Interviewer: The site features an arginine on a target loop, met by a cluster of acidic binder side chains. The target is the HTH-type transcriptional repressor YtrA from a Verrucomicrobiota bacterium, and the binder is a nanobody, numbered sequentially along its chain.

Target: MTAMLRIDLASSVPVYEQIADGLRAEFVAATFQPGERLPTVRALAIDLGIHHNTVAQAYRQLAAEGWIELRRHHGAMAKPRSLPATPATSPDLFTRSLRELLAKALAGGVSRGLLARELSNAARRLDEGGL

Starting nanobody: QVQLVESGGGLVQAGGSLRLSCVVSGSGYRVYSIGWYRQAPGKQRELVAAIFDDGELRYVDSVKGRFTISKDNAKKTVYLQMNSLKPEDTADYFCNLRAGFRYLRLVWGQGTQVTVSS

The predicted pose of the binder on its target:
């Protein structure tokens, strides 16, 4: 059983970034549709066991990236996404970041075979419209 | 622990009505939203209607005025009343629950087929 969003307090990644990453993955996988409301900042903070300011920070980041619209009285709503007028990420930046991630995993003892299998699985999921 | 069971689909003539039901089982979680989604052949799954935890309702434009989402908390059941059905409403209809307890979860039902004939 895989949770949609779980926080790892032992990670070096800031908690607000973990929240943003998890929700961004949900938007890309279309598990949130345009017009769906996200949990309120307070409700999510209670369920994750963290301060509401941390959730608010993640929501502001997602809004700045165009994933959600912040609403005056009811938190946040998923937005329709279209290609940005200016590119948000270059293919070169993506390729470099991927190489760095793989190098860190290898240095940490993850086998080359496992990494290759996970990359193949990820490619298949992308072809199917998901992650 | 959490399960959703849809019922009420079937074959109906254009202009007709159907009522879908989604029975929610399980406990120990906060419900953020319950909604109905549909997927027609060759198309992406789309939101039809949702109820959020503050009672706010959301409908896709194509069903506004024809479909009504409601819930009965005592029966732990969410309904979709579909009136003035059109052939373009033909799809698999899915109930969906977003819930939390230490993490955010998304739960789907198995779906119920609605076929609207001309």

How do they meet?

Designer: That arginine is target Arg37, held by the binder's CDR2. CDR1 reaches a target helix bearing Asp47, and CDR3 runs along the target's N-terminal strand. Every structure and binding outcome here comes from computation, not measurement. Each mutant is compared with the incumbent, the best design so far.

Interviewer: Binder Arg105, in CDR3, has no steady target contact. Does binding get better or worse with Arg105→Gln?

Designer: Most likely neither, by prediction. The glutamine rests against target Met1, and binder Leu106 gains a backbone hydrogen bond with target Thr2, but these apparently add little. Arginine stays.

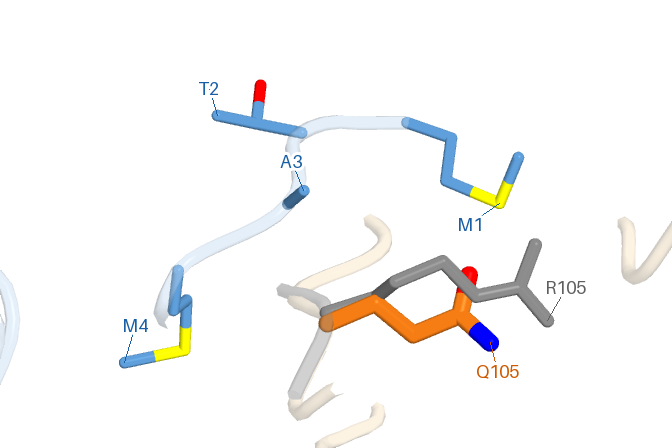
Arg105→Gln beside target Met1 to Met4, with the old side chain gray, the new one orange and target residues blue. Each close-up shows one of several predicted models, with close polar atoms joined by dashes; the text goes by what most predictions agree on, which may be fewer bonds.

Interviewer: Binder Tyr103, also in CDR3, lies against target Arg6. Would Tyr103→Ser be worth keeping?

Designer: Not especially; predicted binding barely changes. Serine only grazes target Arg6 and its neighbours, which suggests the ring contributes little.

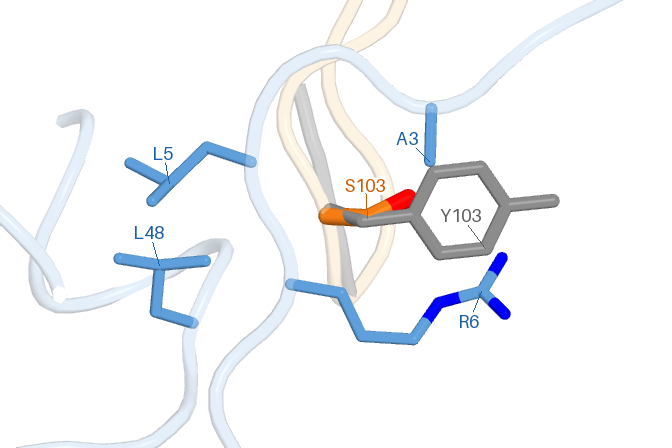
Tyr103→Ser near target Ala3, Leu5, Arg6 and Leu48.

Interviewer: In CDR1, binder Tyr32 sits against target Pro39 and Ala43 and hydrogen-bonds to target Asp47. Briefly, Tyr32→Ala and binding?

Designer: The change is predicted to impair it, and the mutant has no reliable docked arrangement. A methyl group presumably can neither cover that surface nor replace the hydrogen bond. Tyrosine stays.

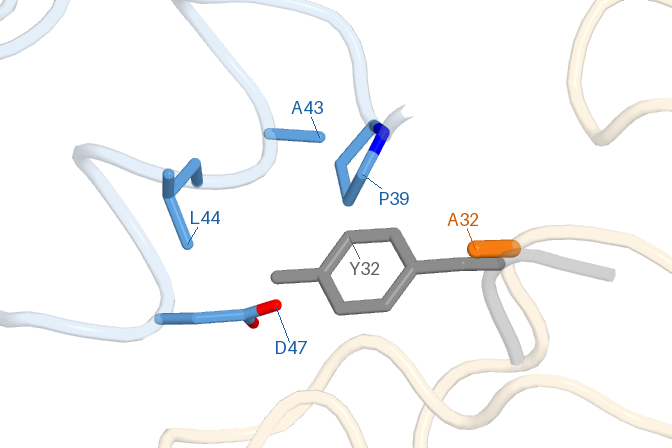
Tyr32→Ala with target Pro39, Ala43, Leu44 and Asp47.

Interviewer: Back to binder Tyr103, against target Arg6. Would Tyr103→Glu bind any differently from the incumbent?

Designer: No, essentially no differently in the model. Glutamate keeps the contact and forms a salt bridge with target Arg6. The cost of stripping water from both charges may cancel their attraction. The incumbent stands.

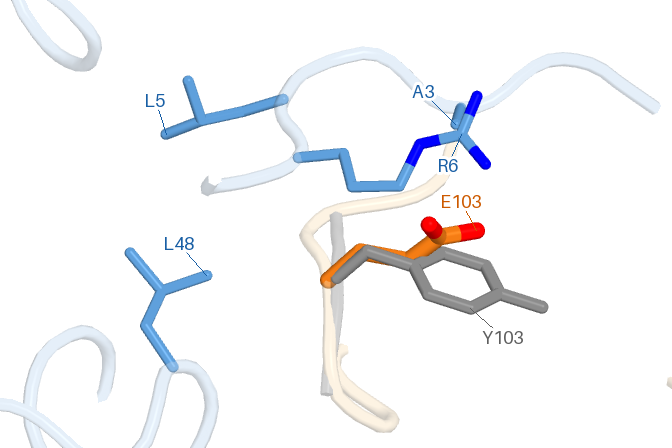
Tyr103→Glu near target Ala3, Leu5, Arg6 and Leu48.

Interviewer: Binder Phe52, in CDR2, lies over target Glu36 and Arg37. Better or worse with Phe52→Ile?

Designer: Worse, the prediction says, so phenylalanine stays. The modelled placement becomes uncertain. A branched side chain probably cannot lie along this loop as a flat ring does.

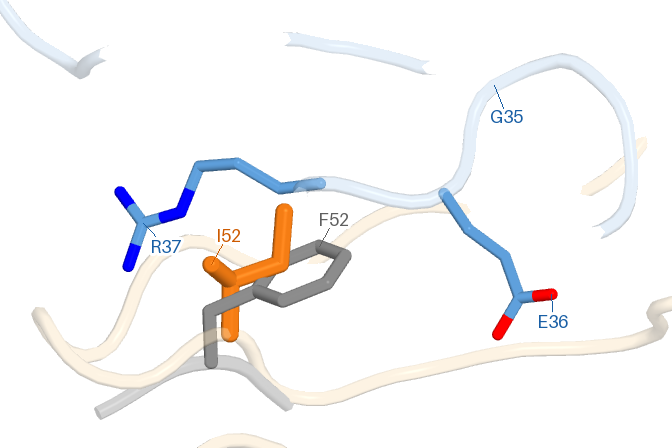
Phe52→Ile laid onto the earlier design's pose, beside target Gly35, Glu36 and Arg37.

Interviewer: Would Phe52→Tyr, at that same contact with target Glu36 and Arg37, be worth adopting?

Designer: Yes, predicted binding improves, and this mutant becomes the incumbent. The ring still rests on target Arg37 and now hydrogen-bonds to its backbone. The added hydroxyl likely explains the gain, which comes even though binder Arg58 moves near the like-charged target Arg71.

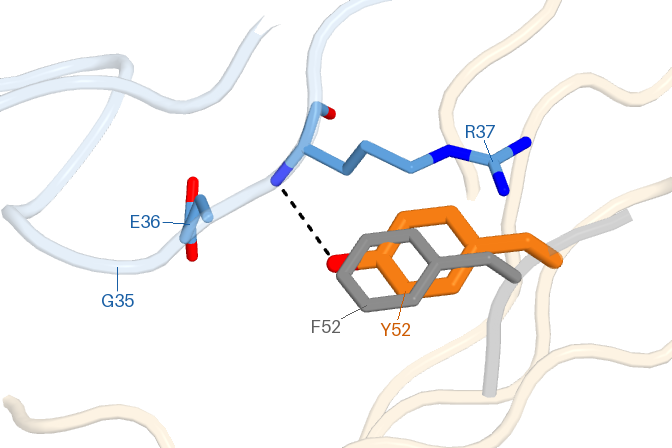
Phe52→Tyr beside target Gly35, Glu36 and Arg37.

Interviewer: In CDR3, binder Tyr103 touches target Arg6, while binder Leu106 touches target Thr31 and hydrogen-bonds through its backbone to target Thr2. What do Tyr103→Gly and Leu106→Phe together do to binding?

Designer: They improve it in the model, and both carry forward. Gly103 makes a backbone hydrogen bond with target Asp47, and Phe106 covers target Thr31 and Phe32, though binder Asp53 loses its salt bridge to target Arg37. Glycine may let the loop settle closer, or the larger ring may fit better; neither change can be credited alone.

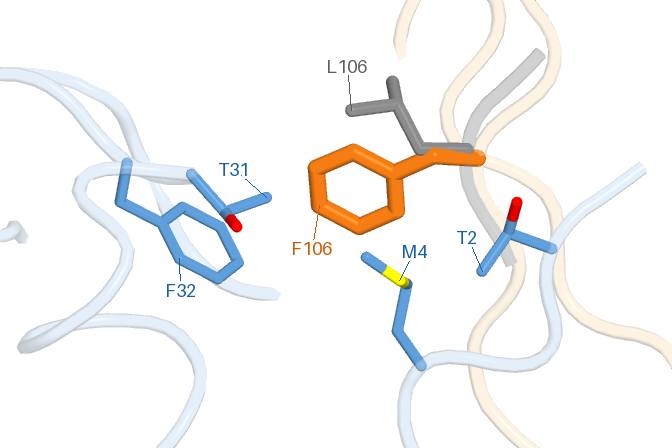
Leu106→Phe with target Thr2, Met4, Thr31 and Phe32.

Interviewer: Binder Arg30, in CDR1, forms a salt bridge with target Asp47. Would Arg30→Pro bind any differently?

Designer: Yes, more weakly by prediction, so arginine stays. Proline makes no lasting contact. Other bonds form, but binder Tyr32, Gly103 and Leu104 lose hydrogen bonds to the target backbone. Both the missing charge and proline's rigidity could contribute.

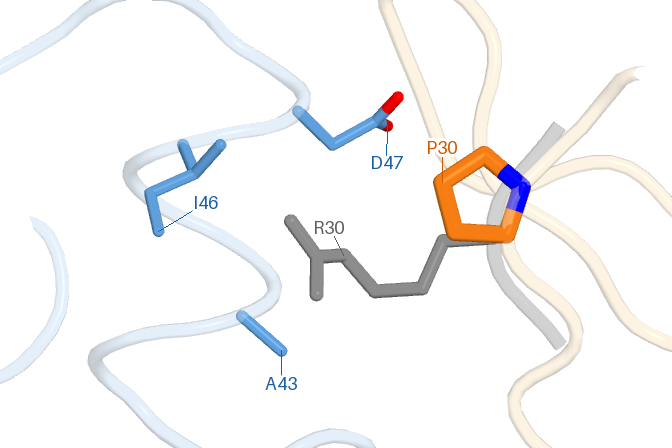
Arg30→Pro near target Ala43, Ile46 and Asp47.

Interviewer: Binder Tyr52 rests on target Arg37 and bonds to its backbone. Which way does binding go with Tyr52→Lys?

Designer: It is predicted to get far worse, with no dependable placement on the target. Lysine removes the ring and would bring positive charge beside an arginine. Together with the isoleucine result, that points to an aromatic preference. Tyrosine stays.

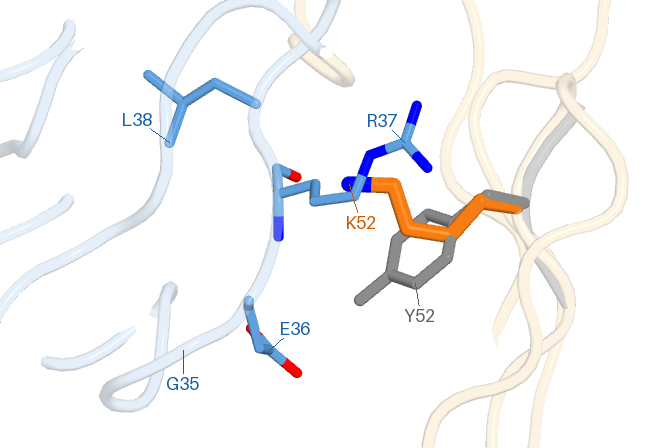
Tyr52→Lys laid onto the earlier design's pose, beside target Gly35, Glu36, Arg37 and Leu38.

Interviewer: In the incumbent, binder Arg105 touches target Met1. Would Arg105→Asn be worth keeping?

Designer: Yes, predicted binding improves greatly, making this the new incumbent. Asparagine keeps the Met1 contact and hydrogen-bonds to target Arg6. Elsewhere, binder Asp53 regains target Arg37 and binder Glu56 bonds to target His74. A short, neutral amide probably suits Arg6 better than another positive charge. Glutamine made no such bond, perhaps because of its length or the earlier loop sequence.

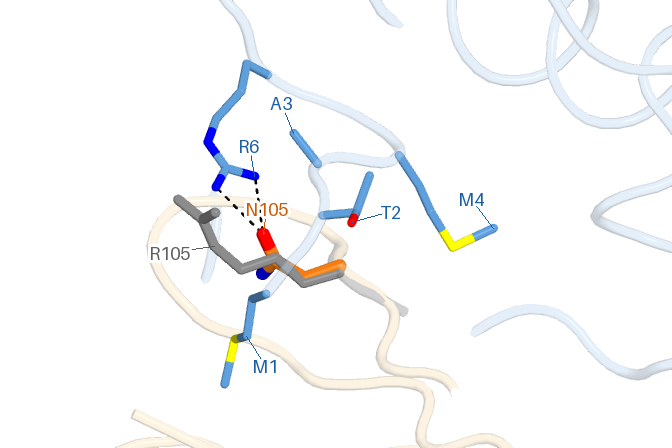
Arg105→Asn with target Met1 to Met4 and Arg6.

Interviewer: Binder Asn105 now touches target Met1 and bonds to target Arg6. What about Asn105→Leu and binding?

Designer: It impairs binding in the model, so asparagine stays. Leucine shifts onto target Thr2 and Met4, and binder Val2 and Tyr29 lose touch with target Met1. It is similar in size but cannot make the side-chain hydrogen bond, suggesting that polarity matters here.

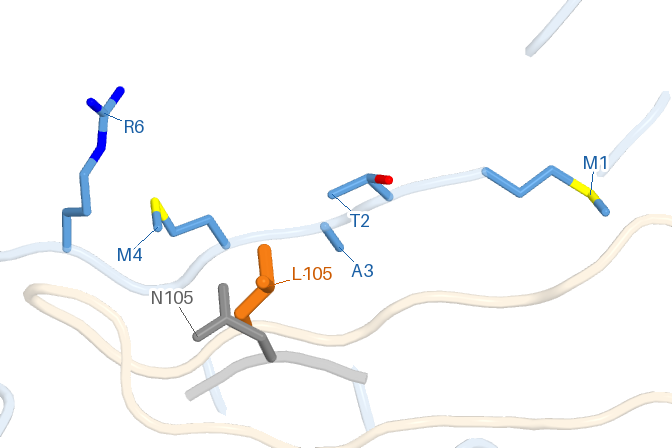
Asn105→Leu with target Met1 to Met4 and Arg6.

Interviewer: Binder Gly103 bonds backbone to backbone with target Asp47. Would Gly103→Asp bind differently from the incumbent?

Designer: Yes, far more weakly by prediction. Yet aspartate keeps that bond, touches target Met4 and forms a salt bridge with target Arg6. Some binder contacts with target Met1 and Gln33 disappear, but the contacts don't explain so large a drop. As with glutamate, pairing with Arg6 from here brings no gain. Glycine stays.

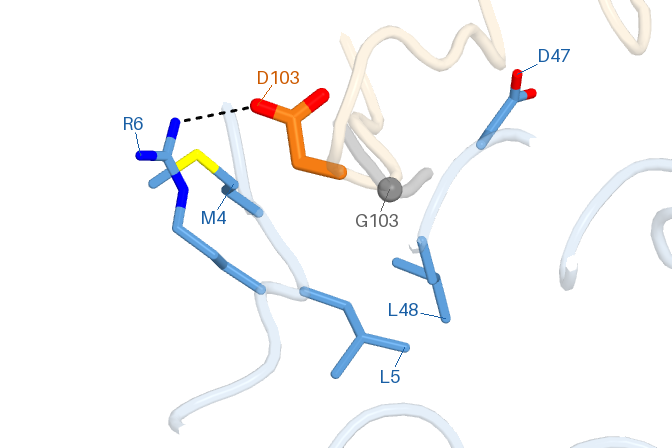
Gly103→Asp among target Met4, Leu5, Arg6, Asp47 and Leu48.

Interviewer: Binder Gly100, in CDR3, only brushes target Asp47. Better or worse with Gly100→Lys?

Designer: Much worse, according to the prediction. Lysine lies against target Asp47 without forming a salt bridge. Binder Gly103 loses its bond to that residue, and CDR2 loses contacts with target His74. The loop may need glycine's small size or flexibility, and the incumbent keeps it.

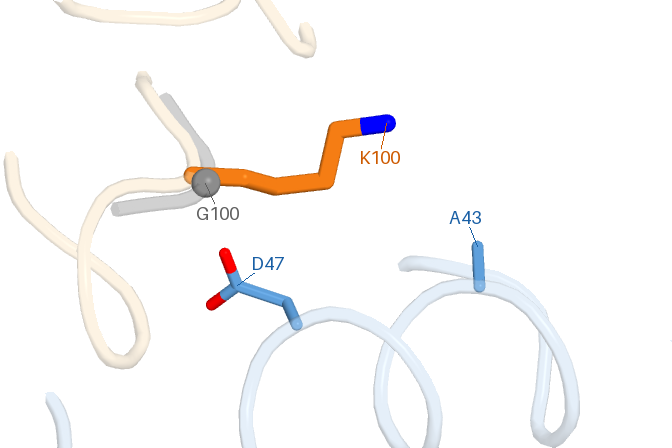
Gly100→Lys near target Ala43 and Asp47.

Interviewer: In CDR2, binder Asp54 has a salt bridge with target Arg37 and a hydrogen bond to target His74. Would Asp54→Glu be worth adopting?

Designer: No, predicted binding declines sharply. Glutamate finds no stable partner, and the salt bridges from binder Asp53 to target Arg37 and binder Glu56 to target Arg71 also go. The charge is unchanged, so the extra methylene probably misplaces the carboxylate in a closely fitted network.

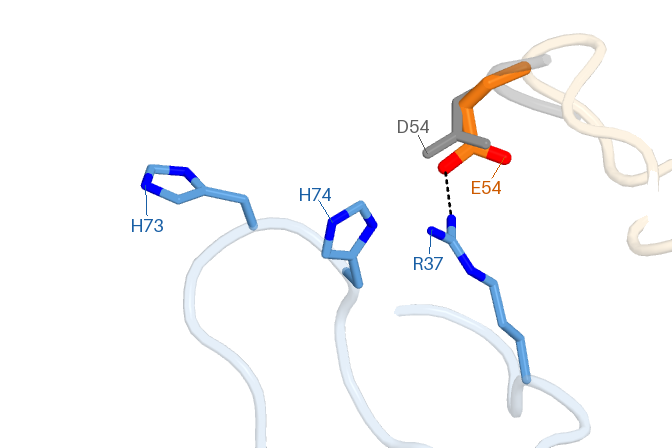
Asp54→Glu near target Arg37, His73 and His74.

Interviewer: Binder Tyr32 covers target Pro39 and Ala43, bonding to the Ala43 backbone and to Asp47. Binder Phe101, in CDR3, just skims target Met1, Arg6 and Asp47. Briefly, Tyr32→Phe with Phe101→Pro?

Designer: The pair is predicted to impair binding severely, and neither change is kept. No trustworthy docking emerges. Losing the hydroxyl could undo bonds to the target helix, and proline could distort CDR3, but this mutant cannot separate the two.

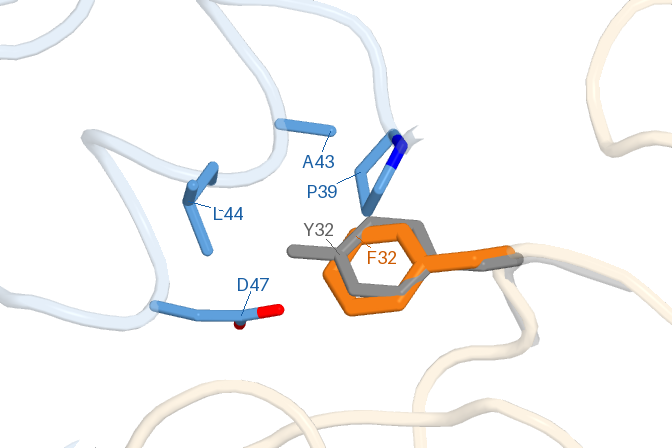
Tyr32→Phe with target Pro39, Ala43, Leu44 and Asp47.

Interviewer: Binder Arg98, in CDR3, touches target Met4 and Thr31, bonds to the Thr31 backbone and forms a salt bridge with target Glu36. Would Arg98→Gln bind any differently?

Designer: Yes, far more weakly in the model. Glutamine trades all of that for a hydrogen bond to the backbone of target Arg37. It likely lacks both the reach and the charge this spot calls for, so arginine stays.

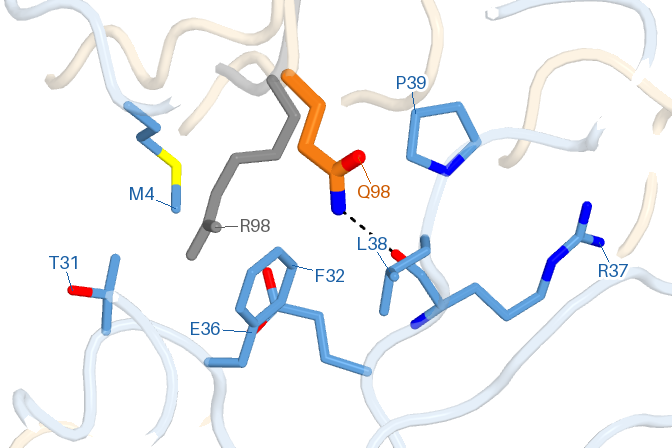
Arg98→Gln among target Met4, Thr31, Phe32 and Glu36 to Pro39.

Interviewer: Which design comes out best overall?

Designer: The one carrying Phe52→Tyr, Tyr103→Gly, Arg105→Asn and Leu106→Phe. It is predicted to bind far better than the starting nanobody, with a confidently modelled interface.

Final nanobody: QVQLVESGGGLVQAGGSLRLSCVVSGSGYRVYSIGWYRQAPGKQRELVAAIYDDGELRYVDSVKGRFTISKDNAKKTVYLQMNSLKPEDTADYFCNLRAGFRGLNFVWGQGTQVTVSS

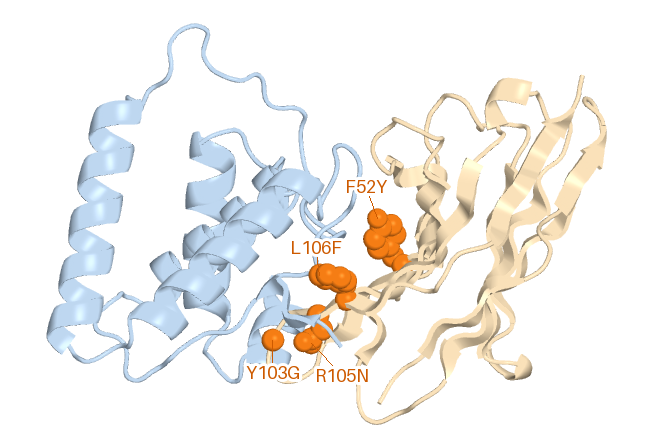
The whole final complex, with the target pale blue, the binder pale orange and side chains that differ from the start as orange spheres.

Interviewer: What does this target want from a binder?

Designer: Around target Arg37, the predictions favor binder Tyr52, whose ring and hydroxyl both find partners, and the acidic group of Asp53, Asp54 and Glu56, with the shorter acid at 54. Target Glu36 and Thr31 suit the long, positive binder Arg98. At the helix bearing target Asp47, they favor binder Arg30 for charge and Tyr32 for packing and hydrogen bonds.

Along the target's N-terminal strand, they favor backbone pairing through binder Leu104 and Phe106, with the small, polar Asn105 reaching target Arg6. Glycine is preferred at binder position 100, while Gly103 and Phe106 are supported as a pair.

They disfavor isoleucine or lysine at binder position 52, proline at 30, alanine at 32, glutamine at 98, leucine at 105, and replacing the glycines with lysine at 100 or aspartate at 103. Opposite charge alone is a poor guide here: predicted binding seems to depend just as much on side-chain length and on preserving the backbone contacts.